Q: A tyrosine sits on a helix beside a row of leucines in macrophage migration inhibitory factor from birds (Neognathae). How does a nanobody meet that surface?

The target is: MKYIQEKFKSLSNGIWDFAIFKTFPNMYLAIQISPDQVMSFGGSTAPCAMCFLYSIGKIGEQENKVYSKLLCDLLNKQLKIPSDRIYVSFFEISAANVGWNNTTFA

The starting binder is: DVQLVESGGGVVQPGGSLRLSCVASGYTLSRADVGWYRQAPGKEREKVAHIDVLGDTEYADSAKGRFTISRDESKNTVYLQMNSLRPEDTAAYYCRADDFLEDDHYWGQGTLVTVSS

Predicted complex (target, then binder):
């Protein structure tokens, strides 16, 4: 919750890369935020965001609608970015293609 | 301030049923993976049921077929329906919410379940 607020109190534009390797608990979540980017959305430089979510499994038509709502709600609430100026791209990655701790998740 | 409040515990005979509720204030539970845990006196706390933000559920072997976790977003509530209760289900039951994106978690204060004749 406070990570995004703490790092970026006022943000006009940004790129959000979410690497989500969700297990219980959330020990493999990695988030990268690139604030203050030169960006245009629909021909406007008003506040906008581009998000990229990478996950081992749990990507699909219905799942992605849940993720889109969660991310758009967060960015709108915390950073005042209108949800119609947010793109979220979803990428399913096989466990064999994710390296961690000198190995893969395969 | 975030609070999770469990309710629905009580005393019930073996074979009986109870429905536990976990209601959140100051936090939207649909943003979280939510689990039910239990702890009997002198034992470690154990997870019995879990529902993630996608609605996917998991159960401990001891709970499969008897317990059902569910979510009602309109009431900001997660339930645990417990059927065919046994004396070994006697414990304090706690809900735990783990935020989907942040490394935050919240515990309730617990509700007591006693299964005895």
């Amino acid at each position: 919750m406070k990570y995004i607020q703490e790092k970026f109190k006022s943000l006009s534009n940004g790129i959000w890369d979410f690497a989500i390797f969700k297990t219980f608990p959330n020990m493999y979540l990695a988030i990268q935020i690139s604030p203050d980017q030169v960006m245009s959305f629909g021909g406007s430089t008003a506040p906008c965001a581009m998000c990229f979510l990478y996950s081992i499994g749990k990507i699909g038509e219905q799942e992605n609608k849940v993720y889109s709502k969660l991310l758009c709600d967060l960015l709108n609430k915390q950073l005042k970015i209108p949800s119609d100026r947010i793109y979220v791209s979803f990428f399913e990655i096989s466990a064999a293609n994710v390296g961690w701790n000198n190995t893969t998740f395969a | 301030d975030v609070q999770l409040v469990e309710s629905g515990g009580g005393v019930v005979q073996p074979g009986g049923s109870l429905r536990l509720s976990c209601v959140a204030s100051g936090y939207t539970l649909s943003r979280a993976d939510v689990g039910w845990y239990r702890q009997a006196p002198g034992k470690e706390r154990e997870k019995v049921a879990h529902i993630d933000v996608l609605g996917d559920t998991e159960y401990a072997d001891s709970a499969k077929g008897r317990f059902t976790i569910s979510r009602d977003e309109s009431k900001n509530t997660v339930y645990l329906q417990m059927n065919s209760l046994r004396p070994e289900d006697t414990a304090a039951y706690y809900c735990r919410a783990d935020d989907f994106l942040e490394d935050d978690h919240y515990w309730g204060q617990g509700t007591l379940v006693t299964v005895s004749s």

A: The structures and outcomes here are all computed, with nothing measured experimentally. Numbering runs sequentially along each chain, without an antibody scheme.

In the binder's CDR1, R31 lies against target L70, and D33 forms a salt bridge with target K22. In CDR2, D52 pairs with target K58, V53 meets target L70, and L54 nestles among target K58, E63, V66 and that tyrosine, Y67. In CDR3, F100 contacts target K22, Y67 and L70, L101 reaches target I20 and L71, and E102 hydrogen-bonds to the backbone of target M1. This binder is the first template, meaning the best design so far, on which edits are made.

Q: What does D33→W/F100→V/L101→I do?

A: This candidate underperforms in silico. It has no reliable placement, so its new contacts are unknown. It removes the charge facing target K22 and reshapes two hydrophobic CDR3 side chains, and any of these changes could be responsible.

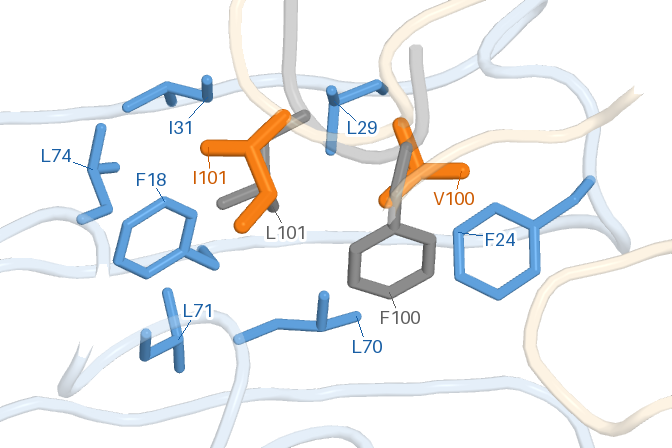
Binder edits F100→V/L101→I, old side chains in gray and new in orange, with target F18, L29, L70 and L71 in blue. Here and below, any dashes link polar atoms that lie close in one sampled model; the text follows the consensus of the predictions, so the two can differ.

Q: And D33→Y/V53→A/D98→E?

A: It comes out behind in the prediction, with its position uncertain. Tyrosine cannot keep the salt bridge to target K22, and alanine offers less surface to target L70. Binder D98 has no stable contact to lose, though it might influence the shape of CDR3.

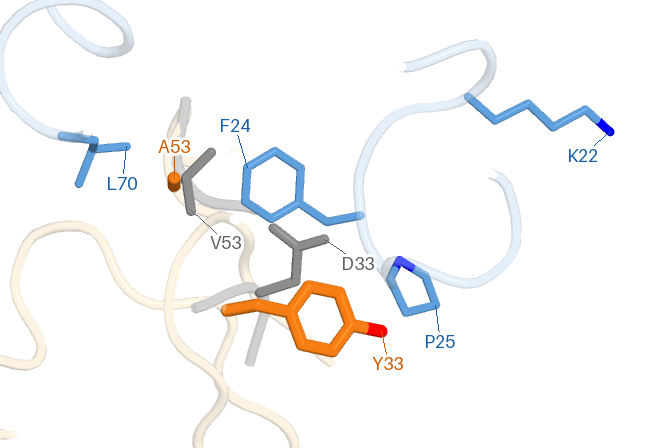
Binder edits D33→Y/V53→A, with target K22, F24, P25 and L70.

Q: What about S30→R, in CDR1?

A: The prediction is about level, so the template stays. Serine grazes target L70, and the much longer arginine only brushes target K69 and L70, which suggests a position on the rim.

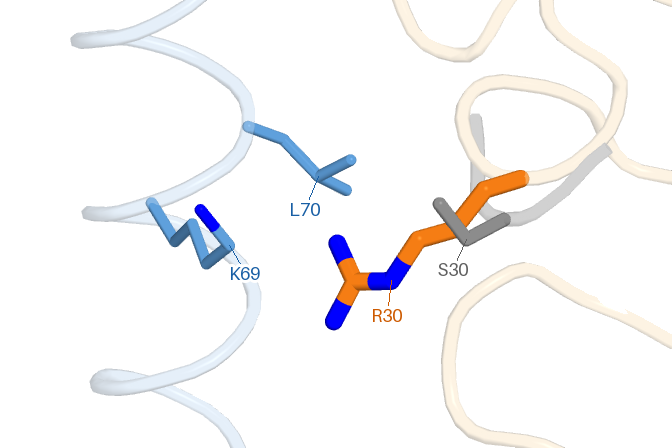
Binder edit S30→R, with target K69 and L70.

Q: How does L54→W fare?

A: It is about as likely to bind, by the model, and is not kept. Tryptophan retains leucine's neighbours and adds a hydrogen bond to the backbone of target E63. The binder shifts, gaining contacts with target F24, V66 and L70, yet these bring no clear advantage.

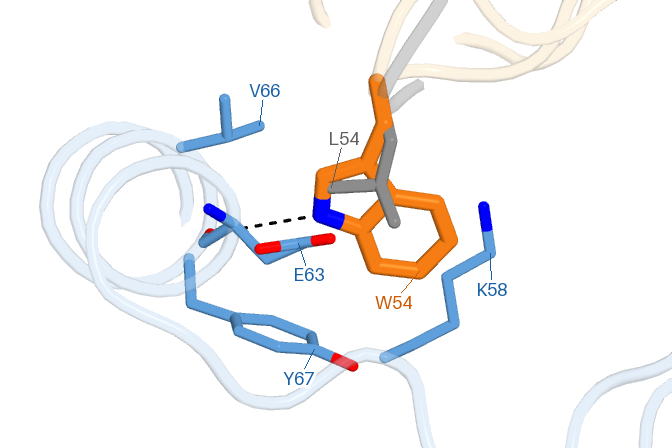
Binder edit L54→W, with target K58, E63, V66 and Y67.

Q: What happens with R31→Y/D56→S/E58→T?

A: It roughly ties with the template in silico and is set aside. Tyrosine rests on target L70, as arginine does, and also reaches target D73. The two CDR2 positions make no lasting contact before or after.

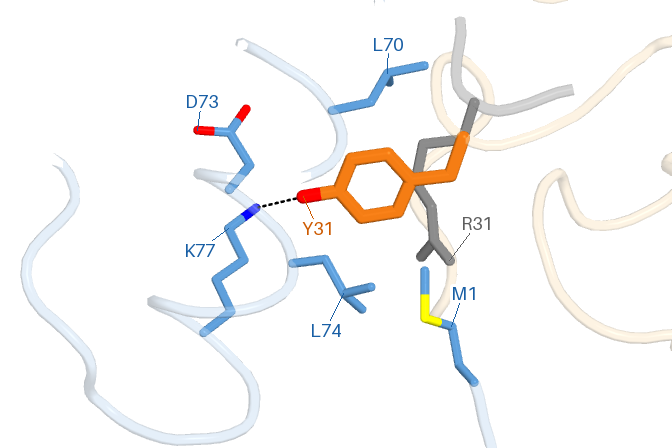
Binder edit R31→Y, with target L70, D73, L74 and K77.

Q: And L101→V alone?

A: The candidate is predicted to bind more weakly. Leucine reaches target I20 and L71, whereas the valine version finds no dependable placement. Valine is also hydrophobic but is shorter and branches next to the backbone, so reach or shape probably matters.

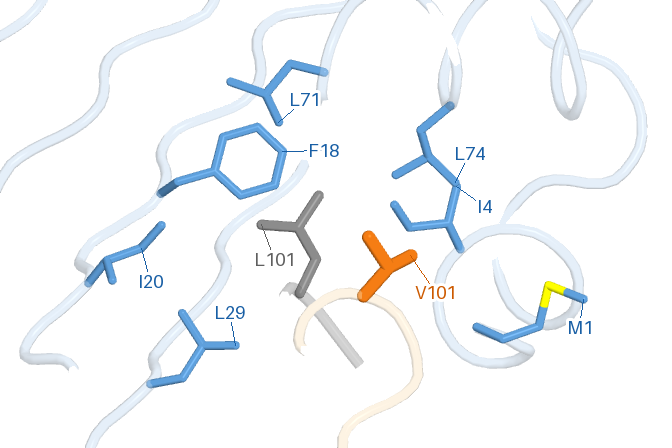
Binder edit L101→V laid onto the template's pose, with target F18, I20, L71 and L74.

Q: What comes of E58→T/D103→P/H105→G?

A: It underperforms in silico, and its docking is unclear. None of the original residues holds the target consistently, so contacts do not explain this. Proline restricts a backbone and glycine loosens it, which may disturb CDR3.

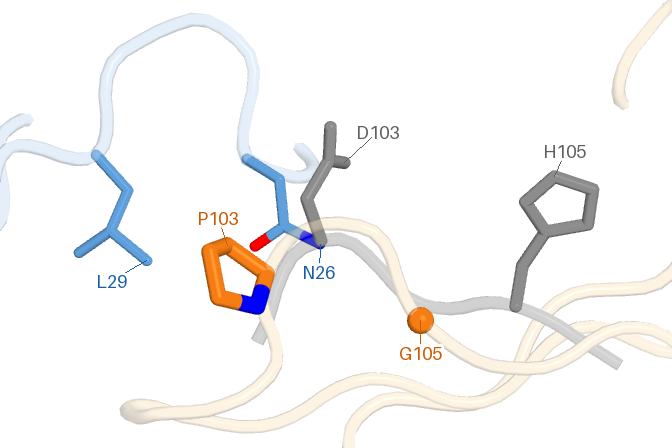
Binder edits D103→P/H105→G, with target N26 and L29.

Q: How about R31→K/Y59→F/E102→L?

A: This one comes out ahead in the prediction and becomes the template. Lysine keeps the contact with target L70, and binder position 59 still has no steady partner. Leucine gives up glutamate's hydrogen bond to target M1 and lightly touches target M1, Q5, L29 and L74. That mostly nonpolar patch may suit leucine better than an acid, but no edit is isolated here.

In this template, binder L101 lies against target F18, L70, L71 and L74, and binder D56 pairs with target K58.

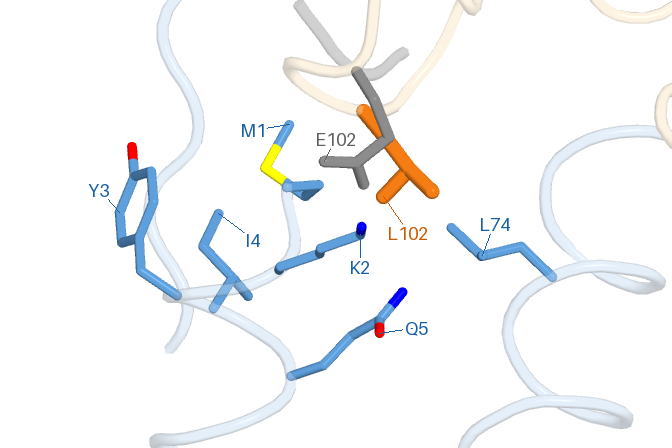
Binder edit E102→L, with target M1, Q5 and L74.

Q: What does E58→Y/D99→E/F100→V do?

A: By the model, it is less likely to bind, and no trustworthy arrangement emerges. Of the three binder residues, only F100 has steady contacts in the template, with target K22, Y67 and L70. Losing its broad ring is a plausible cause, although both candidates with F100→V carry other edits.

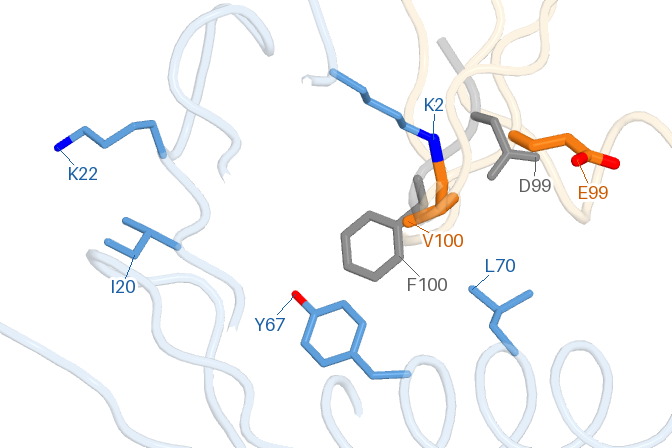
Binder edits D99→E/F100→V, with target K22, Y67 and L70.

Q: And S30→G/D56→Y/L101→R?

A: It comes out far behind in the prediction, with no settled position. Tyrosine removes a salt bridge to target K58, arginine brings charge to a hydrophobic contact, and glycine replaces a serine that only skims target L70. This candidate cannot separate their effects.

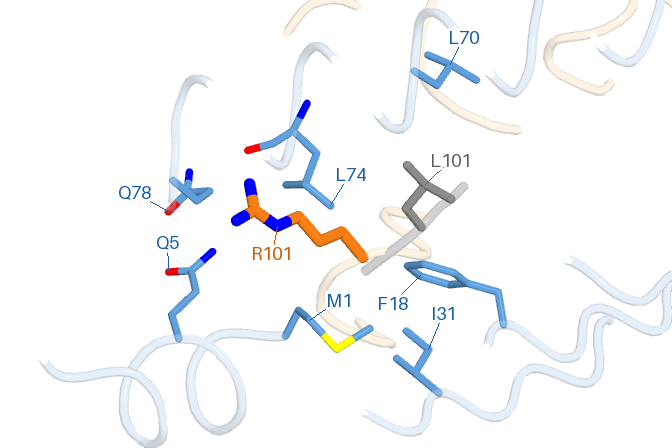
Binder edit L101→R laid onto the template's pose, with target F18, I31, L70 and L74.

Q: What about L101→R by itself?

A: It is predicted to bind much more weakly, so this edit alone suffices for a large loss. The arginine cannot be placed reliably, but leucine's partners, target F18, L70, L71 and L74, offer nothing to balance a charge. Burying one there is probably costly.

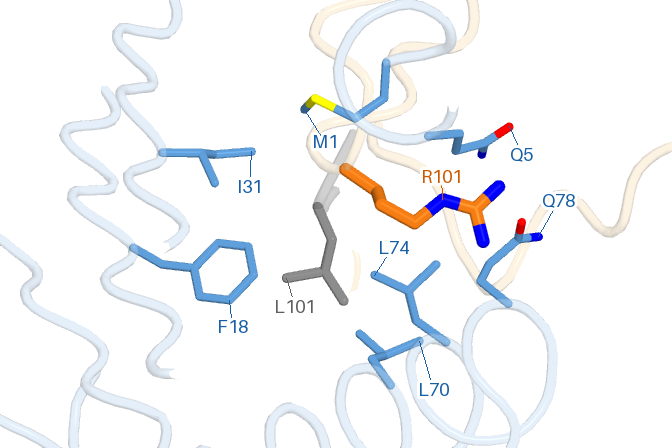
The single binder edit L101→R laid onto the template's pose, with target F18, L70 and L74.

Q: How does D99→I/L101→I/D104→V compare?

A: It underperforms the template in silico. Binder I99 gains a contact with target Y67, and V104 meets target L70 where aspartate had bonded to the backbone of target M1. Binder I101 keeps target L71 but trades its other partners for target L53 and Y67.

The whole binder shifts: its V2 and Y27 engage the target, while its K31 and V53 leave target L70 and its D52 parts from target K58. The new hydrophobic contacts apparently do not make up for those lost.

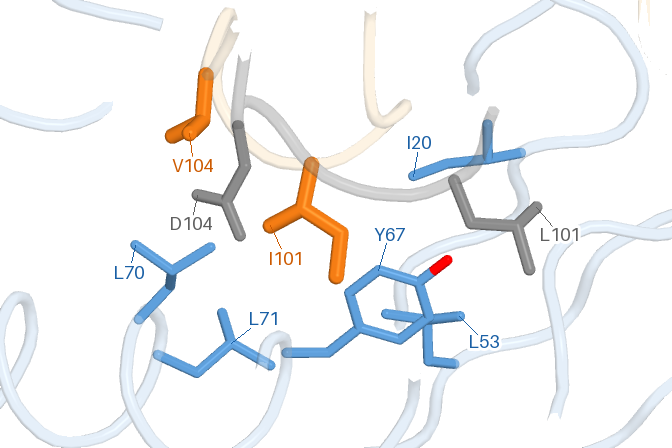
Binder edits L101→I/D104→V, the old binder laid onto the new pose, with target L53, Y67, L70 and L71.

Q: What happens with D52→W?

A: The candidate is far less likely to bind, by the model, and its placement is unresolved. Aspartate forms a salt bridge with target K58, which tryptophan cannot do. Lost charge, added bulk or both could account for the drop.

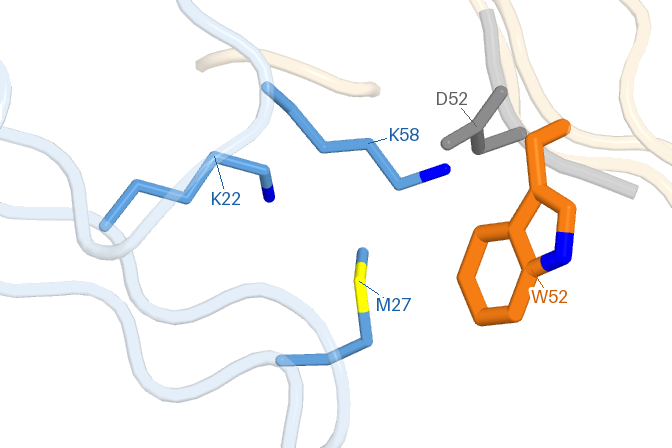
Binder edit D52→W, with target K22, M27 and K58.

Q: And D104→L?

A: It outperforms the template by a wide margin in silico and takes its place. Aspartate's hydrogen bond to the backbone of target M1 gives way to leucine lying against target K2, a lysine whose long carbon chain can accept a nonpolar neighbour.

Elsewhere, binder D33 gains target M27, and binder F100 exchanges target Y67 and L70 for M27 and L29. Binder D52 loses its salt bridge to target K58. The gain belongs to this edit, though it may act partly through that repacking.

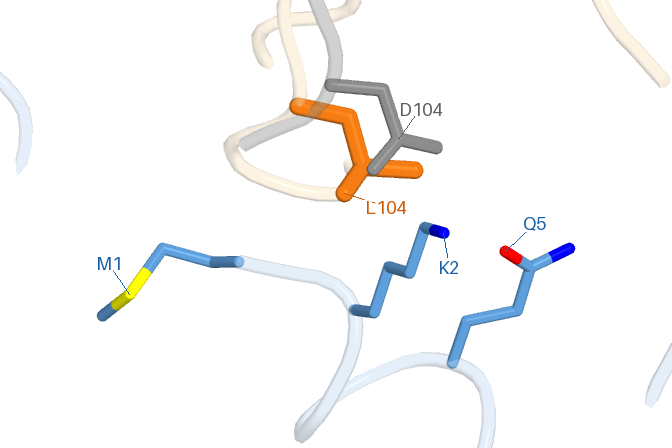
Binder edit D104→L, with target M1, K2 and Q5.

Q: What comes of K31→L/L54→F/F59→W?

A: Much weaker binding is predicted. Binder positions 31 and 54 keep their partners, while position 59 loses a faint touch on target F24. The binder moves, gaining contacts that include a hydrogen bond from its T28 to target K77. However, its D33 loses target K22 and M27, and its framework K47 leaves target F24. Those losses may explain the result, but no single edit can be blamed.

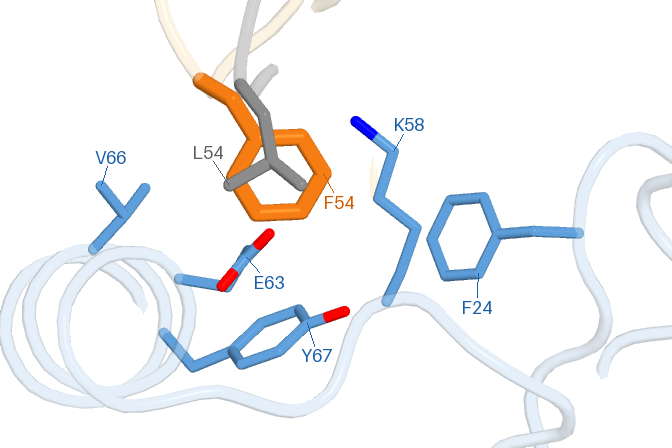
Binder edit L54→F, with target K58, E63, V66 and Y67.

Q: How does D52→Q fare?

A: It falls far behind in the prediction, without a reliable placement. Binder D52 now only grazes target K22 and K58, so direct contacts do not explain so large a loss. Taken with D52→W, it suggests that a short, negative side chain suits the space near these two lysines.

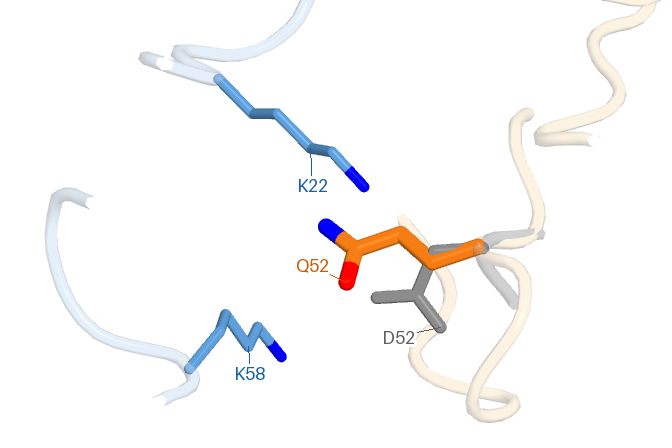
Binder edit D52→Q laid onto the template's pose, with target K22 and K58.

Q: Which design is best overall?

A: The one carrying R31→K/Y59→F/E102→L/D104→L. It is predicted to bind far more tightly than the start, with a confidently modelled interface.

Its sequence is: DVQLVESGGGVVQPGGSLRLSCVASGYTLSKADVGWYRQAPGKEREKVAHIDVLGDTEFADSAKGRFTISRDESKNTVYLQMNSLRPEDTAAYYCRADDFLLDLHYWGQGTLVTVSS

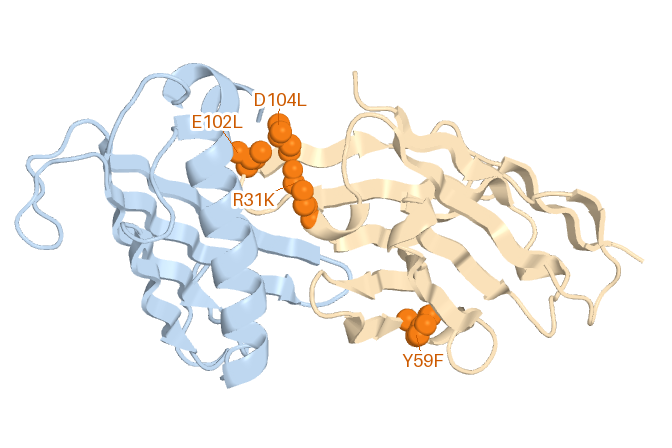
The whole final complex, target in pale blue and binder in pale orange, with side chains that differ from the start as orange spheres.

Q: So what does this target want from a binder?

A: The predictions favor a hydrophobic CDR3 with particular shapes: leucine at 101 against target F18, L70, L71 and L74, and probably an aromatic ring at 100 against target I20, K22, M27 and L29. They prefer leucine to an acid at 104, beside target K2, and less certainly at 102, beside target L74.

Around that core, they favor aspartates near the target's lysines: binder D33 at K22, binder D56 at K58, and binder D52 close to both, though only D52 is tested alone. Binder V53 and L54 cover the helix around target Y67, while binder K47, H50, E58 and A60 gather around target F24. Positions 30, 31 and 54 tolerate some variation.

The predictions argue against arginine or valine at 101, against larger neutral residues at 52 and, more tentatively, against proline and glycine late in CDR3 or combinations that pull the binder's acids away from those lysines.